The target is Suppressor of fused protein (SUFU) from Planctomycetia, possibly a single domain of it. The site spans several loops, a strand and an acidic helical stretch, and the binder is a nanobody.

Target sequence: MAGADASAVVRRHLRWFFAGHAYRARQWTLGPAAEELPRLRVAEFAPGPRTGLWVYATVGAWEARDDPRLEFLIAAPERDPRHVELVTMAAWYHGRRGLGAGHTLPIGEPWLPGSSCDYFLVSLPYPFGPELEVCNLRDGHLHFLWLLPITAAEREFKVREGVEALEQRFDASALEYWVPDRASVV

Starting nanobody: EVQLAESGGGLVEPGGSLRLSCAASGRTATIDSMGWGRQAPGKQRELVATIGPVGSTWYVDSVKGRFTISRDNAKNTVYLQMNSLKPEDTAVYYCNALTVSLRKYPKNSWGQGTQVTVSS

Predicted structure:
């Protein structure tokens, strides 16, 4: 019941929230996630009524770890298979190390060509709100967390000053989170 | 807070055209997407068209090919060009802005509305 049924519930939750958006199922078949999370898929949503951005959201990251059960999403300015890889990497990392809101995750290279951002901040999905964030299951729930691209300087600031201080800087600057070559706020 | 001011509504014959405008003021740097909704008498408000921060557009099926949304980010203004108008397009049209804070839930702001009437 838990495996395939829960992923069906997750997929239905995403398609409900992103109703009106063109949808495709994607999968990243390279690297360790293919072996360790063979049922993991990525829902790709084109721009539509909920957002003018591309959204890549995992379906099946919840299988990686029970404490907590999570799915991940990226919001991006354009379609790119890179985002399928990145959300898959986050799901795999979560299984190995455990991720939660406030954690950072190195990308290891720029998010997109020319991007100033080479880390993710694991964040609440503020652009979408609690209706997307909380997915109810038959015997519990899981949360969608947002992979927000940040700069190395912002990651260092977060380590020194805490995530709340960084979020205050983002809010004060009206952060253009969708712009890959945006200036650092610190 | 974001304030929205619509203009451009009126009475037009079937087959005619109107151009709606909406200027945003206040905390406009937090605006992610802008758009238009409409509400016909006795019906719920429906989104008609949206335009995202990078220019991506969306239209409800009933207006595709007839309506065009555009945005002037420098002026924080969104436009809706409505061509080939039909009596079923009669409604109050509301400007919409989605504001995003990286610490709070997203918020939709709506204008006060402008009446569009398509009638002989």

Numbering runs sequentially along each chain, without an antibody scheme. The nanobody's CDR1 and CDR2 meet target loops around P47 to P49, Y177 and W178. CDR3 lies against target P127 to P130 and the helix bearing E167, F170 and D171. Structures and binding outcomes alike are computed predictions, with nothing measured.

Mutations are always in the binder. Each design is compared with the baseline, the best design so far, initially the starting nanobody.

We begin with S101I in CDR3, where the serine hydrogen-bonds to target D171. Predicted affinity falls. Isoleucine touches D171 but cannot hydrogen-bond through its side chain, and new contacts elsewhere with target P77 and Y126 apparently do not compensate.

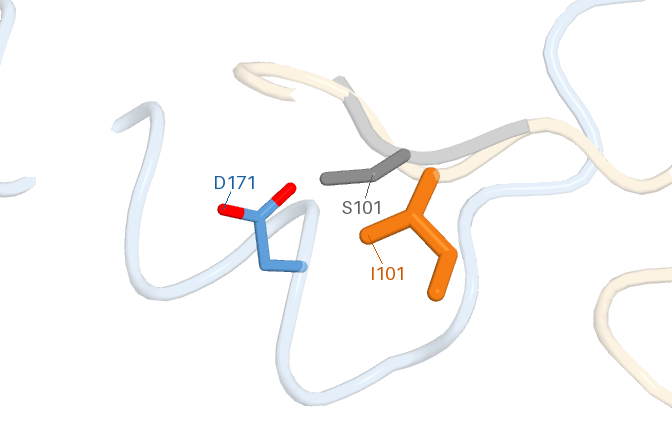
S101I beside target D171, with the old side chain gray, the new one orange and target residues blue. In every panel, a dashed line is a polar contact in that particular model; the text follows the consensus of the predictions, so the two can differ.

A29D changes a CDR1 alanine that only grazes target A174. Computed binding goes down sharply, and no reliable pose emerges. So faint a contact explains little, though added negative charge may be unwelcome near an acidic surface.

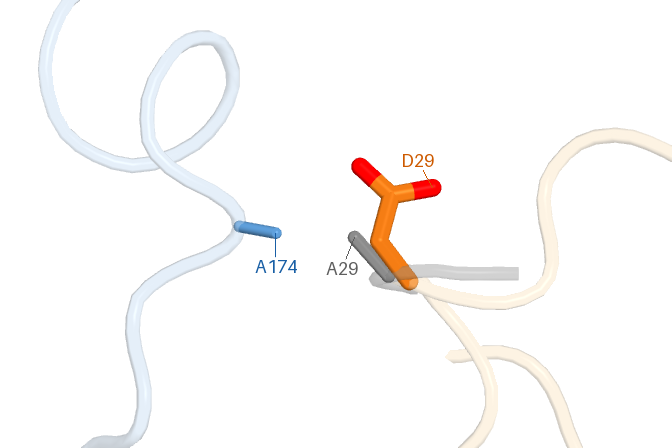
A29D with target A174.

S101R returns to the serine bonded to target D171. This mutation is expected to help, and it joins the baseline. Arginine forms a salt bridge with D171, and that charge pairing probably outweighs the contacts lost by neighboring binder residues L102 and R103.

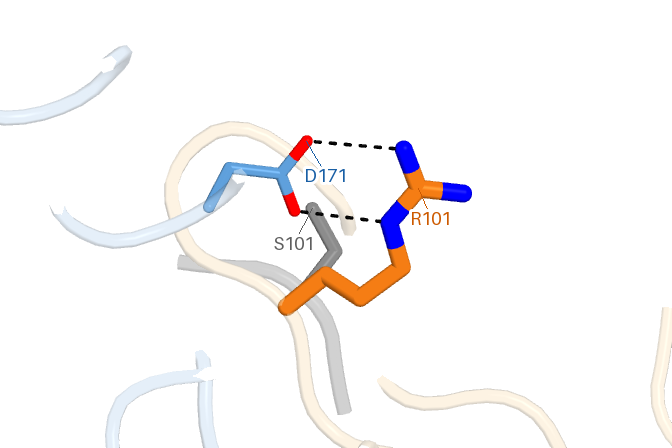
S101R with target D171.

A29L+V54W enlarges two peripheral residues: A29 brushes target A174, and V54 in CDR2 brushes target G52, P77 and W178. Predicted affinity decreases steeply, leaving the binding mode uncertain. Crowding is plausible, but either mutation could be responsible.

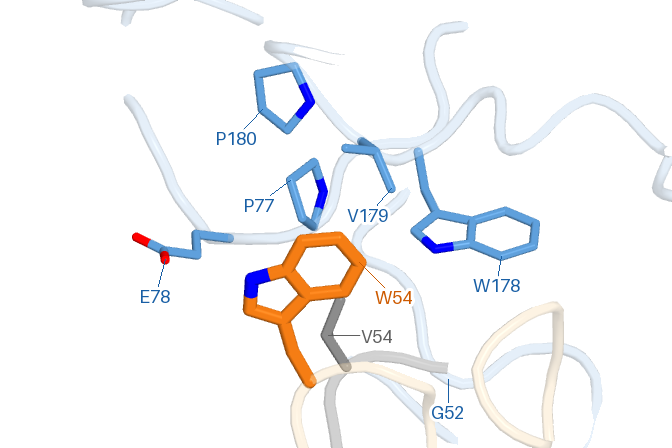
V54W with target G52, P77 and W178.

L98F+P106S alters CDR3 twice. L98 hardly reaches target R50, while P106 rests against target P127, F128 and G129. The pair is expected to hurt badly, and the complex cannot be modelled with confidence. Serine may loosen the loop, or phenylalanine may not fit.

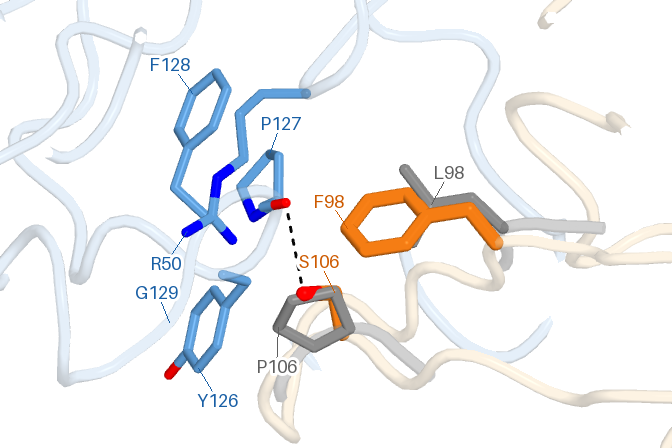
L98F+P106S with target R50 and Y126 to G129.

W58L replaces a CDR2 tryptophan that covers target G48 and P49 and hydrogen-bonds to the backbone of target G20. Predicted affinity falls a long way, with no dependable pose. Leucine has neither the flat ring nor the NH donor, and both probably matter.

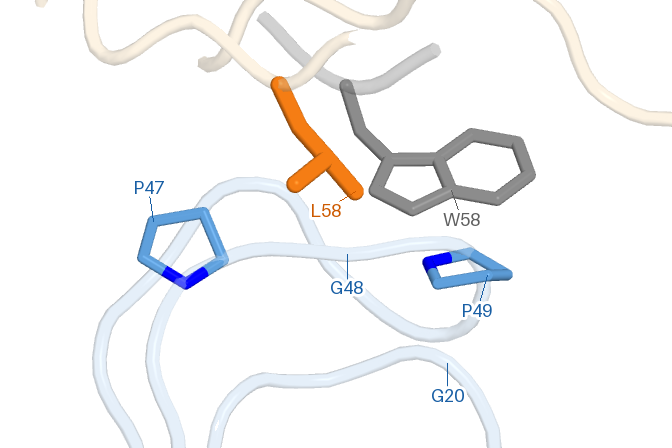
W58L with target G20, G48 and P49.

V100L lengthens a CDR3 valine that contacts target P127 and Y177. Computed binding goes far down, and the nanobody has no convincing placement. Both side chains are hydrophobic, so shape is the likely issue: this space may suit valine's size and branching.

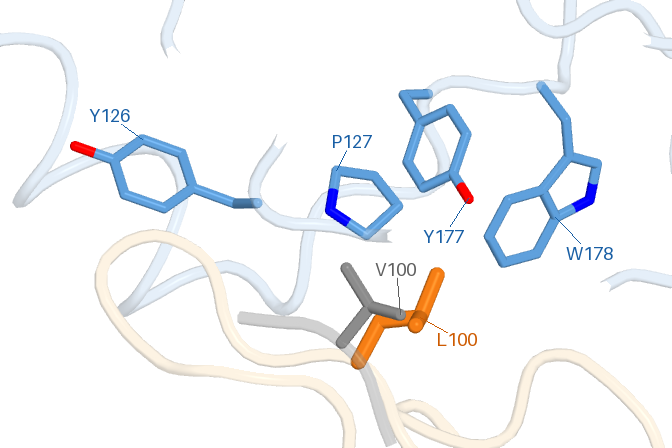
V100L with target P127 and Y177.

L102T changes the CDR3 leucine lying against target Y126 and F170. Predicted affinity decreases. Threonine touches target W146, F170 and L175 and hydrogen-bonds to D171, but gives up Y126. A small polar residue presumably covers this hydrophobic patch poorly, even with added hydrogen bonds.

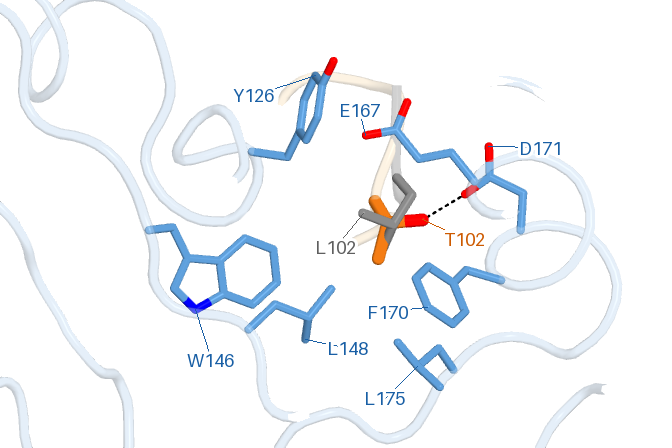
L102T with target Y126, W146, F170, D171 and L175.

G52N adds a side chain to binder G52 in CDR2, which just skims the target's own G52. This is expected to hurt greatly, and no trustworthy pose results. The close approach may leave no room, or the binder loop may need glycine's backbone freedom.

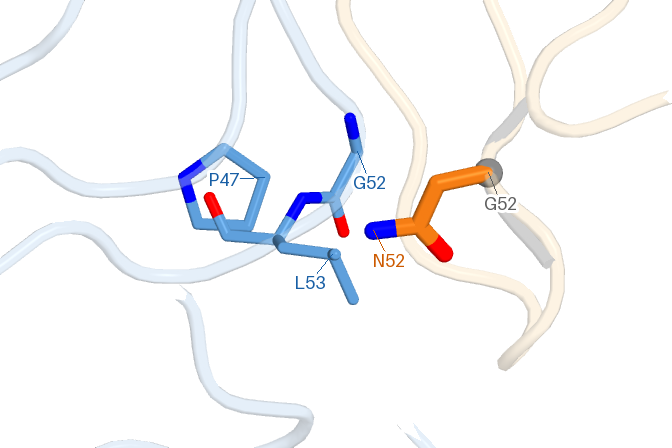
G52N laid onto the baseline's pose, with target P47, G52 and L53.

R103I replaces a CDR3 arginine that forms a salt bridge with target E167. Computed binding goes down. Isoleucine touches E167 and D171 but cannot pair with their charges, which suggests that this helix rewards electrostatic complementarity more than mere contact.

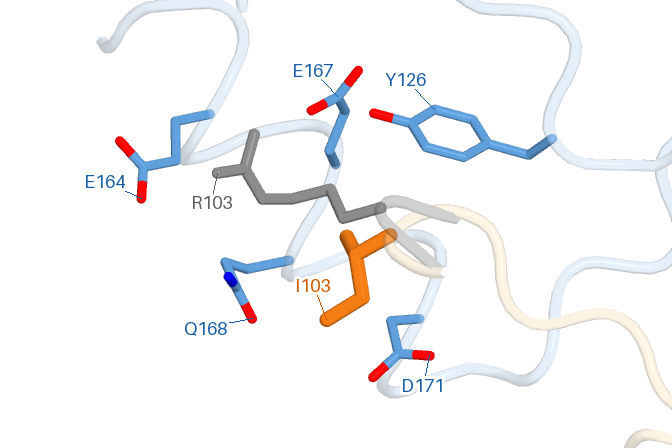
R103I with target E167 and D171.

In K104I+P106L, the CDR3 lysine has only a glancing contact with target Y126, and the proline sits on target P127 to G129. Predicted affinity falls steeply, and the pose is unresolved. Losing either the positive charge or the proline's rigidity could be the cause.

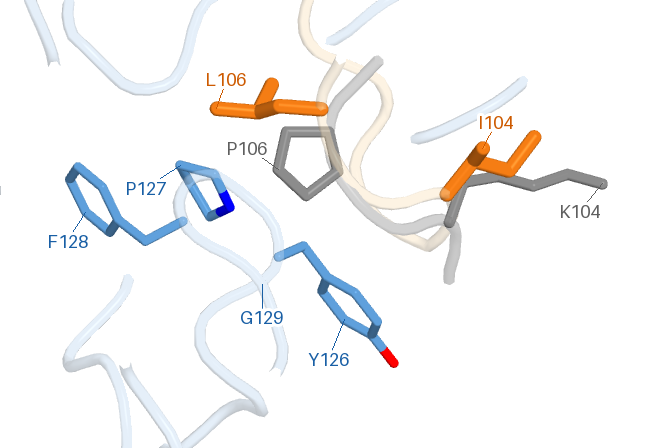
K104I+P106L with target Y126 to G129.

V100A+Y105V shrinks two CDR3 residues: V100 meets target P127 and Y177, and Y105 meets target P130. Predicted affinity decreases greatly, with no credible complex. Both mutations remove surface that lies against target prolines, a likely cost that cannot be divided between them.

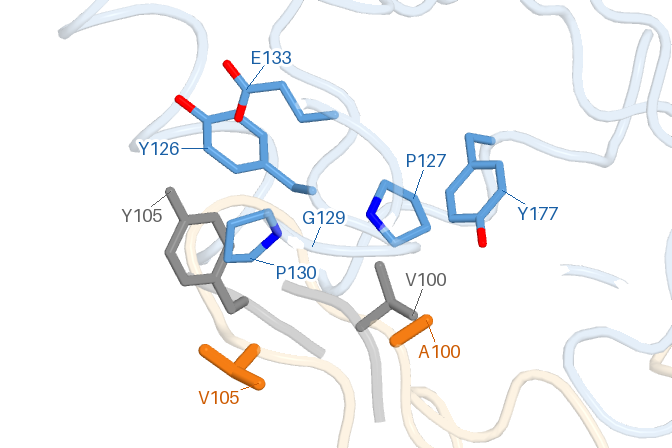
V100A+Y105V with target P127, P130 and Y177.

L102A+P106M changes the leucine on target Y126 and F170 along with the proline on target P127 to G129. The combination is expected to hurt. Alanine touches target E167 and F170, while methionine keeps P127 and F128 and forms a backbone-to-backbone hydrogen bond with Y126. A pose thus survives without the proline. Reduced hydrophobic cover at binder position 102 may explain the loss, though neither mutation is isolated.

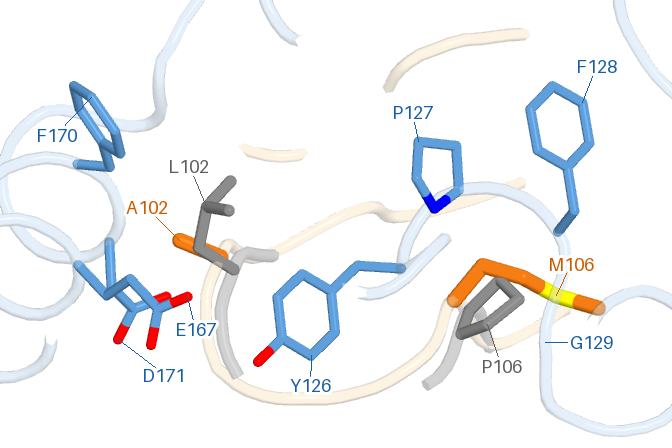
L102A+P106M with target Y126 to G129, E167 and F170.

W58Y puts another aromatic in place of the tryptophan that contacts target G20, G48 and P49. Computed binding goes down heavily, and no pose can be trusted. Taken with W58L, this suggests that the indole's particular breadth and donor position matter.

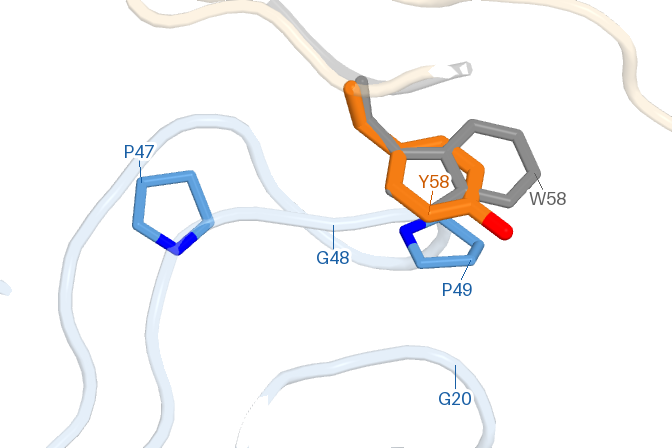
W58Y with target G20, G48 and P49.

L102I+N108Q pairs a change to the leucine on target Y126 and F170 with one at a CDR3 asparagine that has no lasting target contact. Predicted affinity rises substantially, and both mutations enter the baseline. Isoleucine retains those aromatics and also reaches target W146, E167 and L175, while glutamine makes no stable contact. A better hydrophobic fit is plausible, but the gain belongs to the pair, since neither is tested alone.

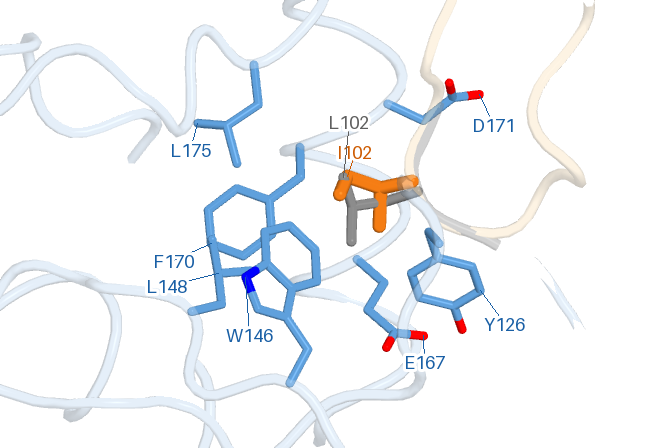
L102I with target Y126, W146, E167, F170 and L175.

R101E reverses the charge of the arginine salt-bridged to target D171. Predicted affinity falls sharply. Glutamate only brushes target Y126 and D171, and binder R103 also loses its salt bridge to target E167. Repulsion from the acidic helix is the likely reason.

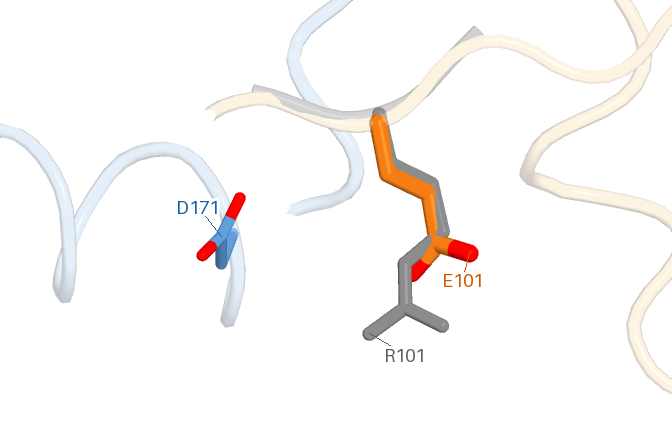
R101E with target D171.

D32E lengthens a CDR1 aspartate that hydrogen-bonds to target Y177. Predicted affinity increases, and the baseline takes up the mutation. Glutamate trades that bond for hydrogen bonds to target T51 and the backbone of target G52, and it nestles against T51, L53 and W178. The charge is unchanged, so the extra reach probably accounts for the gain.

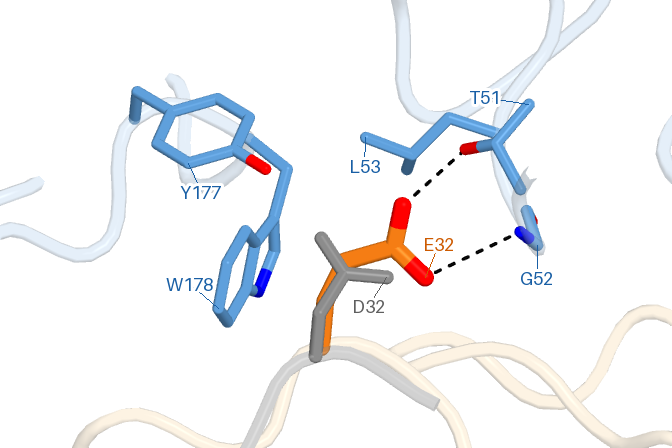
D32E with target T51, G52, L53, Y177 and W178.

S56N changes a CDR2 serine that rests against target P47. Computed binding holds about level, so the baseline keeps serine. Asparagine retains P47 and adds a hydrogen bond to the backbone of target P77, perhaps gaining no more than it pays to shed water.

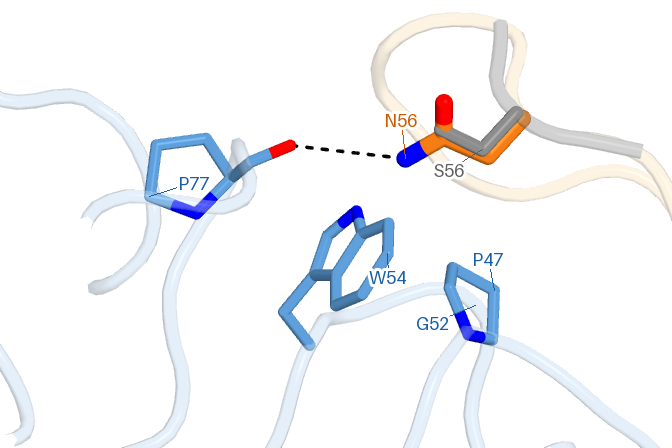
S56N with target P47 and P77.

The best design overall is S101R+L102I+N108Q+D32E, with a confidently modelled interface and a predicted affinity far above that of the starting nanobody.

Final nanobody: EVQLAESGGGLVEPGGSLRLSCAASGRTATIESMGWGRQAPGKQRELVATIGPVGSTWYVDSVKGRFTISRDNAKNTVYLQMNSLKPEDTAVYYCNALTVRIRKYPKQSWGQGTQVTVSS

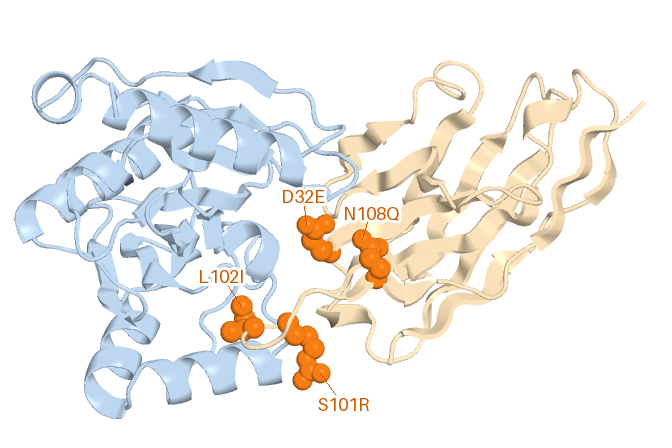
The final complex, with the target pale blue, the binder pale orange and the side chains that differ from the start as orange spheres.

Against this target, the predictions favor positive charge facing the acidic helix: binder R101 pairs with target D171, and binder R103 with target E164 and E167. Between them, binder position 102 suits a sizable hydrophobic side chain against target Y126, W146, F170 and L175, with isoleucine, accompanied by Q108, faring best. Binder position 32 favors a glutamate long enough to reach target T51 and G52.

The predictions also favor keeping binder W58 over target G48 and P49, glycine at binder position 52, and valine at 100 against target P127 and Y177. Binder Y105 and P106 cover target P127 to P130 and seem worth retaining, although they are only mutated in combinations. The changes to avoid, on this computed evidence, are acids at binder positions 29 and 101, hydrophobic replacements for the arginines facing the helix, and small or polar residues at 102.